The target is an addiction module RelE/StbE family toxin from Rhizobium.

Target sequence: MPSVRLTQHALRDLERMRAFLRSKNAAAAKKASTKIVQTIQMLSSQPDMGRPIEDSQRGLRELIVRFGHDGYVVLYQYIGEEVLIAAIRHGREDGYK

Starting nanobody, numbered sequentially along the chain: EVQLVESGGGVVQPGGSLRLSCAASGFLSDLYDMYWYRQAAGIERELIASISVDGITNYVDSVKGRFTISRDNSENTMYLQMNSLRAEDTGLYYCAAGIDGLDEDEDEDDLDYWGQGTLVTVSS

All structures and binding effects here are computed rather than measured, so they may be mistaken.

We begin with D30A, in the binder's CDR1, and predicted binding is much stronger. Asp30 only brushes the target's Arg5, Leu6 and Leu11, and alanine stays in light contact with the two leucines. Elsewhere, binder Val53 gains contact with target Glu15, while binder Asp100 loses target Ala29. These small shifts hardly explain so large a gain, though removing a charge from beside two hydrophobic residues may help. This becomes the working design, the one we mutate and compare against.

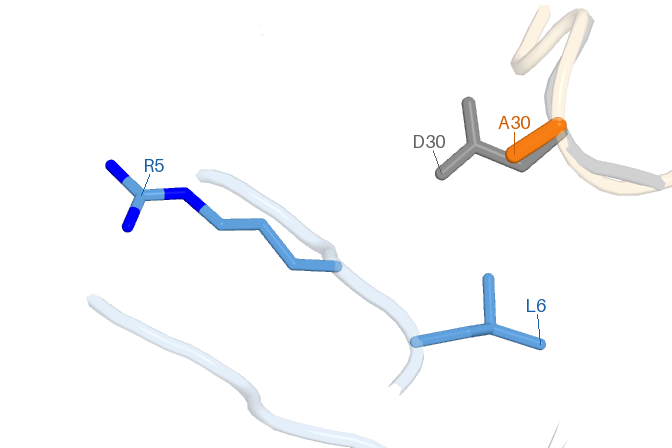
D30A beside target Arg5 and Leu6, with the old side chain in gray, the new one in orange and target residues in blue. Only one of the repeated predictions is pictured each time, with dashes for its possible hydrogen bonds; some don't hold up in repeat predictions, and the text doesn't count them.

F27A, in the same loop, makes a far poorer predicted binder. Phe27 only grazes target Gln41, yet with alanine there the binder cannot be placed reliably on the target. Direct contacts don't account for that; perhaps the ring supports the shape of CDR1. We keep Phe27.

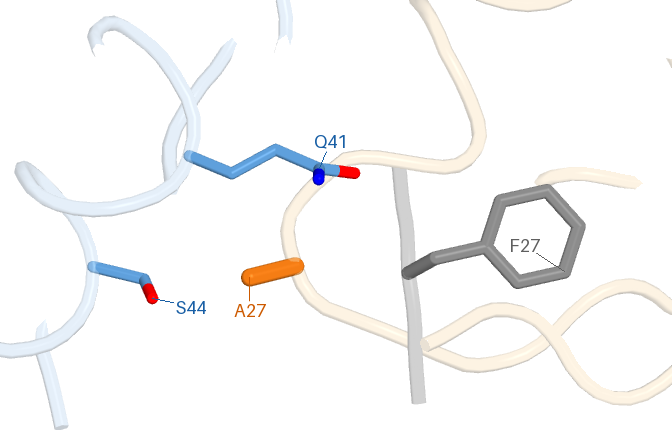
F27A laid onto the working design's pose, near target Gln41 and Ser44.

With D110Q, in CDR3, predicted affinity is essentially unchanged. Aspartate and glutamine both make a backbone hydrogen bond with target Lys30, which suggests that this contact doesn't need a negative side chain. The working design retains Asp110.

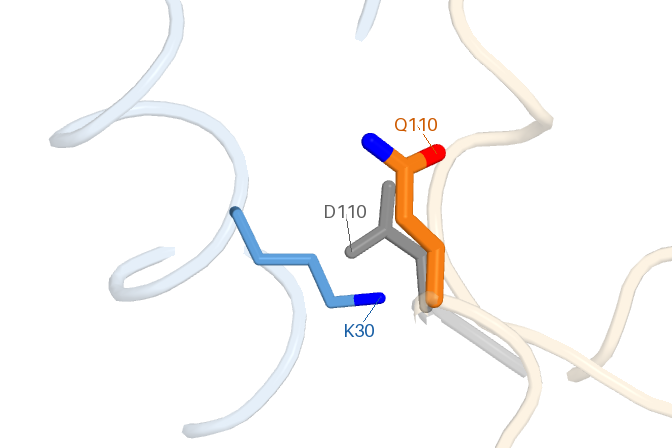
D110Q next to target Lys30.

Now take L28N+A30I+V53I+L111I, for which predicted affinity decreases sharply. In CDR1, Asn28 preserves the backbone hydrogen bond to target Gln41 but gives up leucine's packing against Val4 and Gln41. Ile30 meets target Leu11, Ile53 in CDR2 reaches target Arg18, and position 111 still has no lasting partner. Binder Leu31 also loses its backbone bond to Arg18. Putting a polar group in place of Leu28 is a plausible cost, but we can't separate the four mutations, and the candidate is dropped.

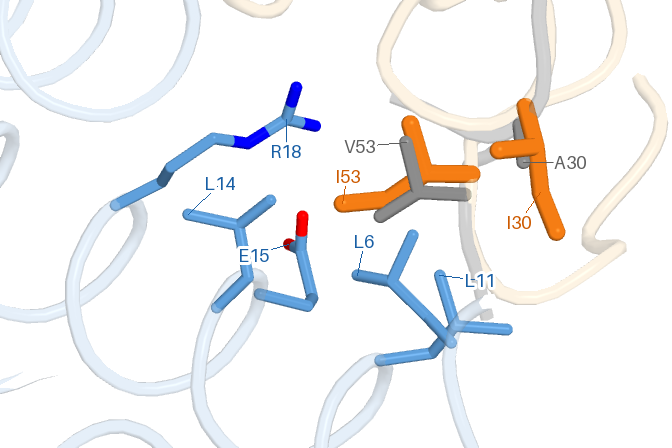
V53I and A30I among target Leu6, Leu11, Leu14, Glu15 and Arg18.

I99V shortens a CDR3 side chain by one carbon, and the result is a better predicted binder. Isoleucine lies against Ser33, Thr34 and Val37 on a target helix. Valine lies against Lys30, Ser33 and Val37, and adds a backbone hydrogen bond to target Arg18. The smaller branched residue may let the loop settle more comfortably while still covering the helix. Val99 joins the working design.

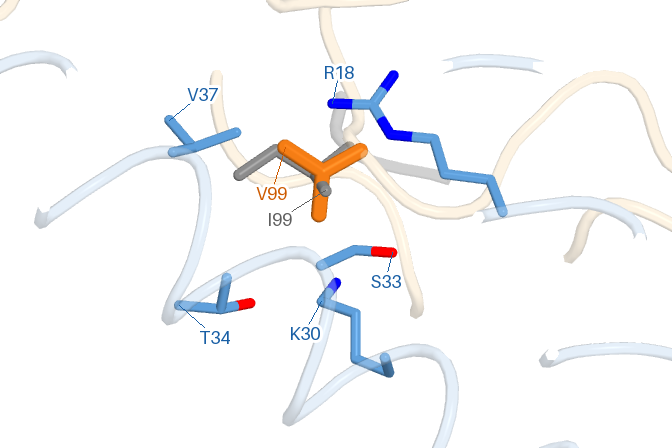
I99V with target Arg18, Lys30, Ser33, Thr34 and Val37.

For L31I+D54T+V99P+D110K, predicted binding is much weaker. Ile31 trades target Gln41 for Leu14, and binder Leu28 loses its packing against Gln41 too. Thr54 picks up target Leu11 but loses a backbone bond to Gln8, while Pro99 keeps valine's partners. Lys110 loses the backbone bond to target Lys30, possibly because two positive charges repel. The damage could come from several places, and we leave the working design alone.

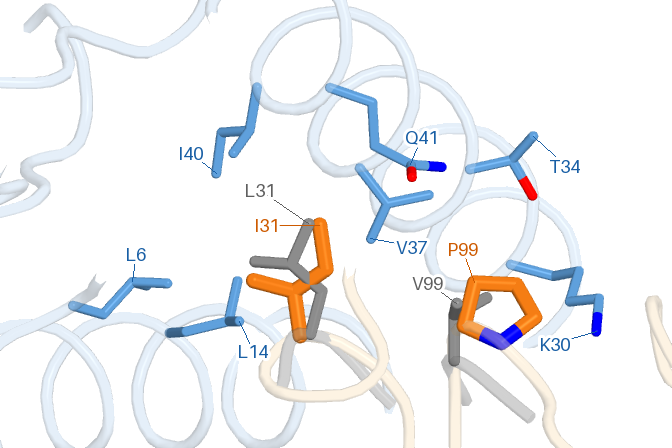
L31I and V99P with target Leu6, Leu14, Lys30, Thr34, Val37, Ile40 and Gln41.

With V53I+D54T+A100's exchange from aspartate and a glycine at 102, that is, V53I+D54T+D100A+L102G, predicted affinity increases. In CDR2, Ile53 adds target Arg18 to its contacts with Leu14 and Glu15. Thr54 gives up the backbone bond to target Gln8, but gains Leu11 and removes a negative charge from beside Glu15. Binder Asp33 is no longer close to that glutamate either, so relief of repulsion is a reasonable guess.

In CDR3, Ala100 stays against target Lys30 and gains a backbone hydrogen bond to Arg22, which Gly102 also skims. Binder Leu31 loses its backbone bond to target Arg18. No single mutation can take the credit, and all four go forward.

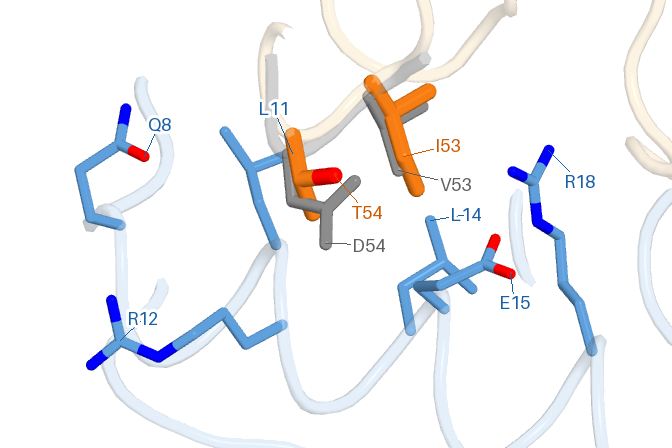
D54T and V53I facing target Gln8, Leu11, Arg12, Leu14, Glu15 and Arg18.

Next comes G101Q, and predicted binding is weaker. Glycine lightly contacts target Arg18 and Arg22; glutamine does little more with Arg22 and Lys30. Binder Val99 exchanges its backbone bond to Arg18 for packing, while Leu31 regains its own bond there. Glycine may allow a CDR3 shape that larger residues disfavor, and it stays.

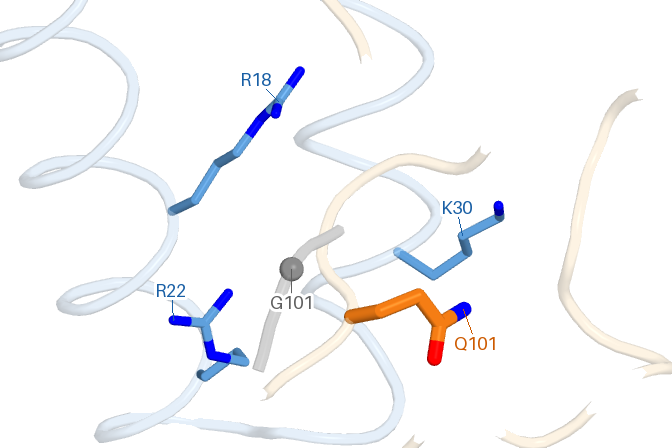
G101Q near target Arg18, Arg22 and Lys30.

The candidate T54K+V99I+G102L+L111A is a much poorer predicted binder. Lys54 holds on to target Glu15 but leaves Leu11 and Arg12. Ile99 loses target Lys30, Val37 and the backbone bond to Arg18, and neither Leu102 nor Ala111 finds a stable partner. Binder Ala100 and Asp110 also let go of Lys30. Both CDR2 and CDR3 appear to loosen, and we discard the set.

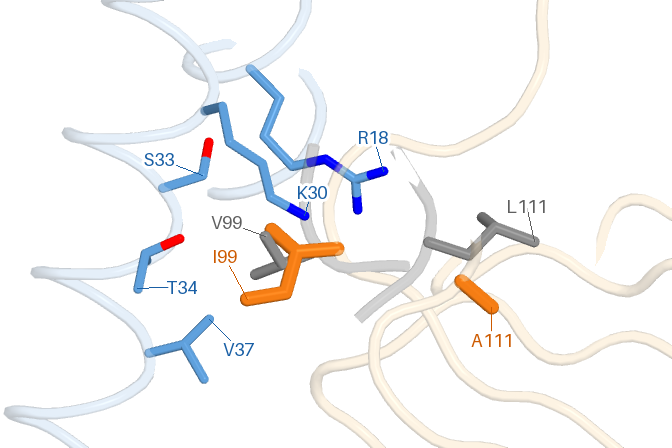
V99I and L111A, shown with target Arg18, Lys30, Ser33, Thr34 and Val37.

Y32F removes a hydroxyl group in CDR1, and predicted binding stays about the same. Either ring rests on target Val37, so the ring seems to be the useful part of this residue. We continue with Tyr32.

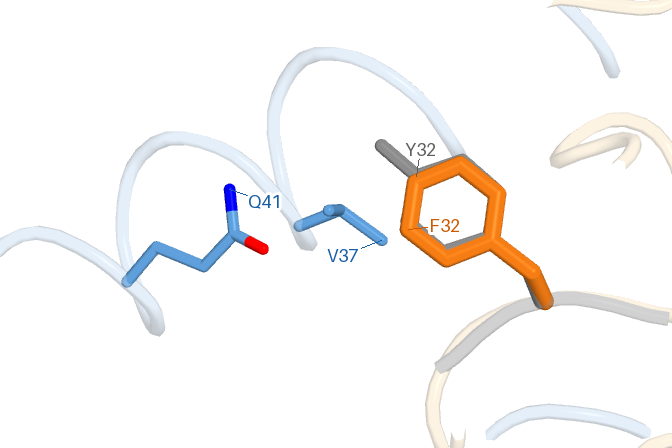
Y32F beside target Val37 and Gln41.

T54V swaps a hydroxyl for a methyl group, leaving predicted affinity about level. These similarly shaped residues both contact target Leu11, Arg12 and Glu15. That suggests a compact, uncharged shape matters more here than the ability to hydrogen bond. Thr54 remains in the working design.

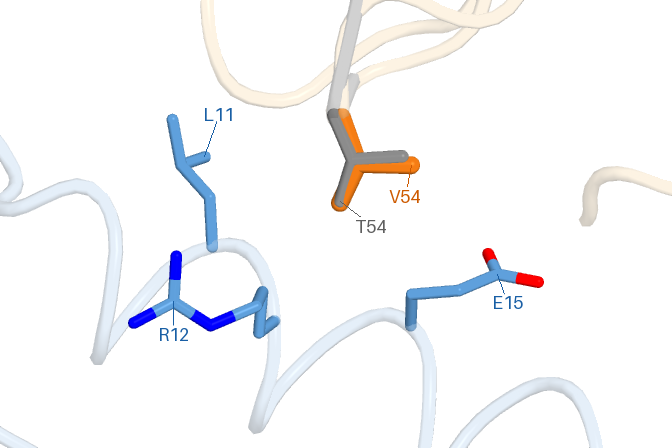
T54V against target Leu11, Arg12 and Glu15.

With I53V+T54N+V99I+A100D, we see a large decrease in predicted affinity. Val53 makes only glancing contacts with the target helix, and Asn54 retains just Glu15. Ile99 makes its backbone bond to target Lys30 instead of Arg18. Asp100 loses alanine's backbone bond to target Arg22 and its close fit against Lys30. A new salt bridge from binder Asp103 to Arg22 evidently doesn't compensate. Three of these mutations undo earlier accepted changes, and none is kept.

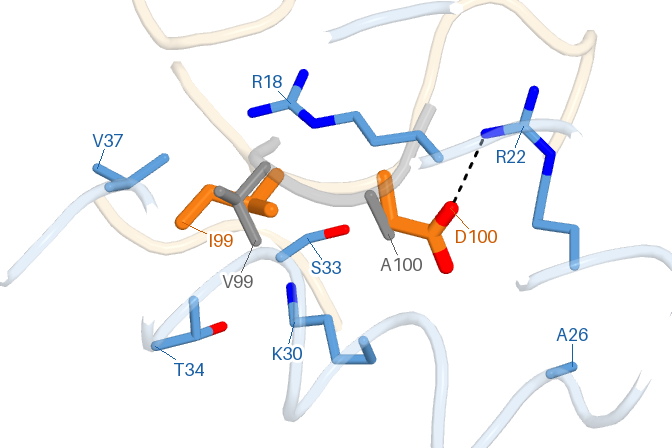
V99I and A100D with target Arg18, Arg22, Ala26, Lys30, Ser33, Thr34 and Val37.

Consider F27M+L28D+V99I+G101P: predicted binding is far weaker. Met27 has no lasting target contact, and Asp28 loses both leucine's snug fit against target Val4 and Gln41 and the backbone bond to Gln41. A carboxylate is a poor chemical match for valine. In CDR3, Pro101 only skims target Arg22, Ile99 and Ala100 lose target Lys30, and Ala100 also loses its bond to Arg22. Either loop could be responsible, and the working design stands.

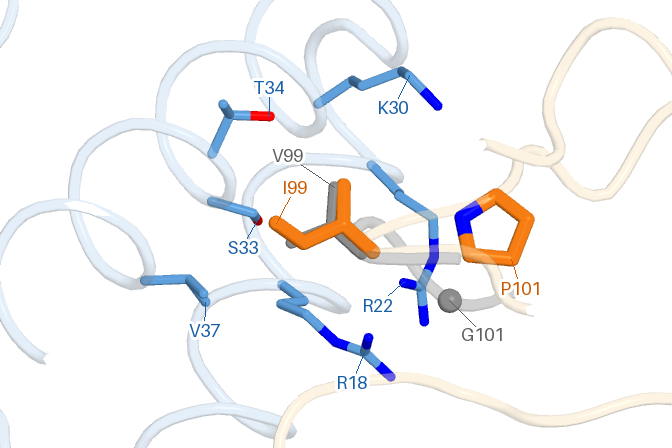
V99I and G101P with target Arg18, Arg22, Lys30, Ser33, Thr34 and Val37.

F27D+L28D+L31Y+D110K gives a much poorer predicted binder. Asp27 gains a hydrogen bond to target Gln41, but Asp28 is left with only a faint contact to Val4. Tyr31 keeps leucine's partners, while binder Tyr32 and Val99 both come away from target Val37. Val99 also leaves target Lys30, and Lys110 again lacks the backbone bond there. The new polar contact seems a poor trade for the lost hydrophobic packing, and we set this candidate aside.

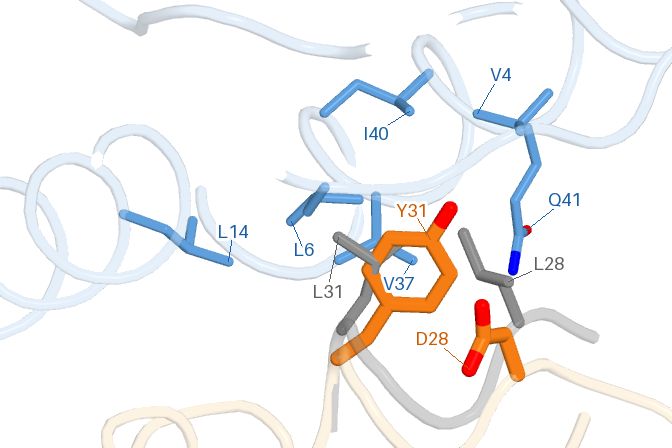
L31Y and L28D among target Val4, Leu6, Leu14, Val37, Ile40 and Gln41.

With T54R alone, predicted affinity decreases steeply. Arginine keeps threonine's contacts with target Leu11, Arg12 and Glu15, and even forms a salt bridge with Glu15. But it also brings a positive charge close to Arg12. Binder Ile53 shifts from target Arg18 to Leu11, and Ala100 loses target Lys30. Repulsion and bulk probably outweigh the bridge: with both charges present on this helix, either charge on the binder has an unfavorable neighbor. We keep threonine.

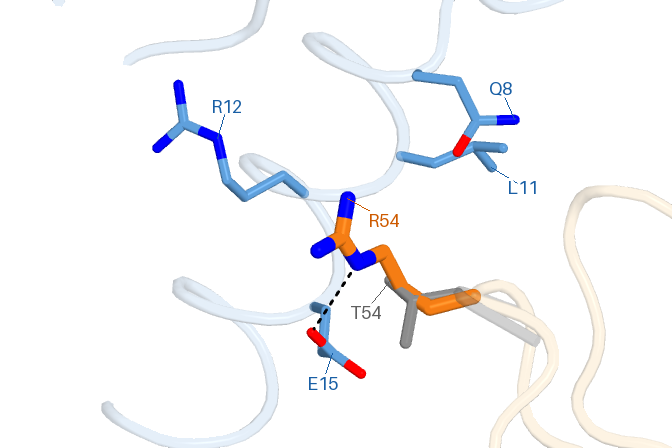
T54R with target Gln8, Leu11, Arg12 and Glu15.

A100F puts an aromatic ring into CDR3, and predicted binding is weaker. Phenylalanine lies against target Arg22, Ala29 and Lys30, but alanine's backbone bond to Arg22 disappears. Target Arg18 loses its salt bridge with binder Asp33 and its contact with Ile53. New hydrogen bonds, from binder Leu31 to Arg18 and binder Ser52 to target Glu15, apparently fall short of repaying this. The ring may force a less favorable arrangement across the interface, and Ala100 stays.

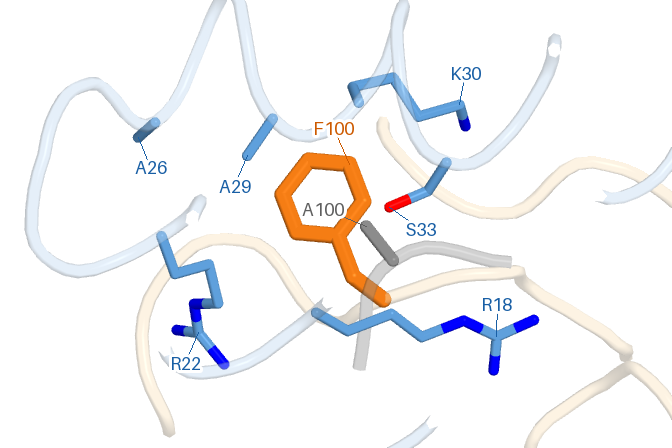
A100F near target Arg18, Arg22, Ala26, Ala29, Lys30 and Ser33.

D33W+I53Q+A100E+D112E is a far poorer predicted binder. Trp33 cannot replace aspartate's salt bridge to target Arg18. Gln53 makes a backbone bond to target Glu15 but abandons Leu14 and Arg18. Glu100 gains a salt bridge to target Arg22 and a hydrogen bond to the backbone of Lys30, yet Glu112 loses the bridge that Asp112 makes to that lysine in the working design. Binder Val99 and Asp110 lose Lys30 as well. The losses around Arg18 and Lys30 may dominate, and nothing is carried forward.

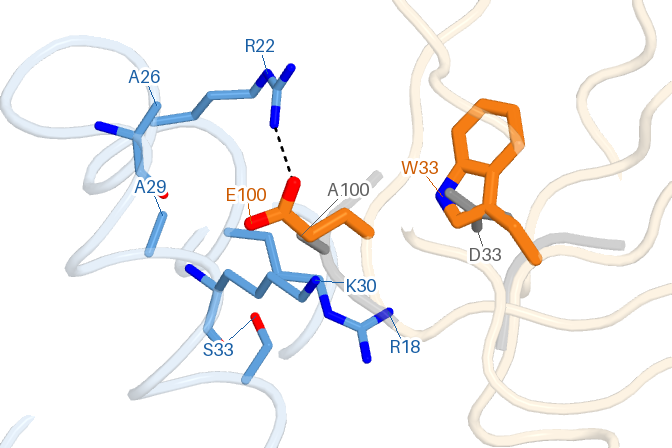
A100E and D33W with target Arg18, Arg22, Ala26, Ala29, Lys30 and Ser33.

For L31E+G101D+E104L+D112V, predicted affinity decreases greatly. Glu31 sits against target Leu6, Val37 and Ile40, as leucine does, but a charge in such hydrophobic surroundings is likely to be costly. Both it and binder Leu28 lose target Gln41. Around target Lys30, Asp101 gains contact and Asp110 a salt bridge, while Val99 loses contact and Val112 cannot keep aspartate's bridge. Position 104 remains without a regular partner. We can't assign the loss to one mutation, and we keep none.

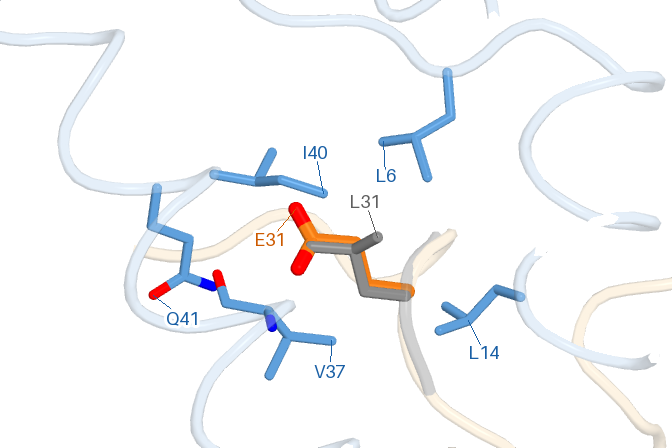
L31E among target Leu6, Leu14, Val37, Ile40 and Gln41.

The best design overall is therefore D30A+V53I+D54T+I99V+D100A+L102G. Its predicted binding is much stronger than the starting nanobody's, and its interface is modelled with confidence.

Final sequence: EVQLVESGGGVVQPGGSLRLSCAASGFLSALYDMYWYRQAAGIERELIASISITGITNYVDSVKGRFTISRDNSENTMYLQMNSLRAEDTGLYYCAAGVAGGDEDEDEDDLDYWGQGTLVTVSS

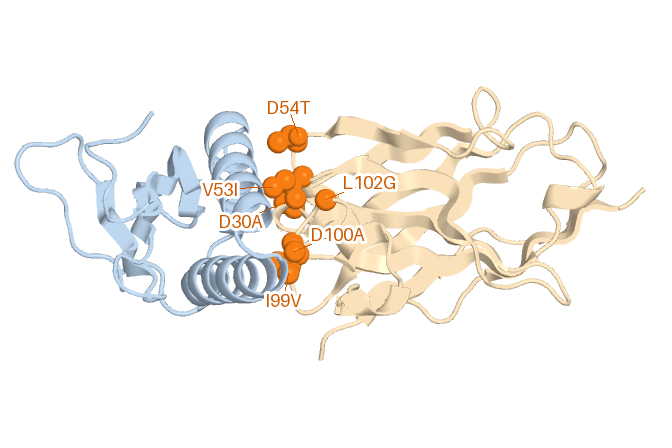
The whole final complex, with the target in pale blue, the binder in pale orange and side chains that differ from the start as orange spheres.

So what does this target want from a binder? In CDR1, the predictions favor hydrophobic side chains: Leu28 against target Val4 and Gln41, Leu31 against target Leu6, Val37, Ile40 and Gln41, and tyrosine or phenylalanine at 32 over Val37. They prefer alanine to aspartate at 30 and retain Phe27, although neither makes much contact. Asp33 supplies a salt bridge to target Arg18.

In CDR2, they favor isoleucine at 53 together with a compact, neutral threonine or valine at 54, facing the target helix from Leu11 to Arg18. In CDR3, they favor small residues, Val99, Ala100 and Gly101, with backbone bonds from 99 and 100 to target Arg18 and Arg22. Target Lys30 takes a salt bridge from Asp112 and a backbone bond from position 110, where aspartate or glutamine will do.

The predictions argue against long, positive side chains at 54 and bulk at 100 or 101. Less certainly, since these come only in combinations, they also disfavor polar or charged residues at 28 and 31 and lysine at 110. Throughout, a new salt bridge is no promise of stronger predicted binding when the packing around it is lost.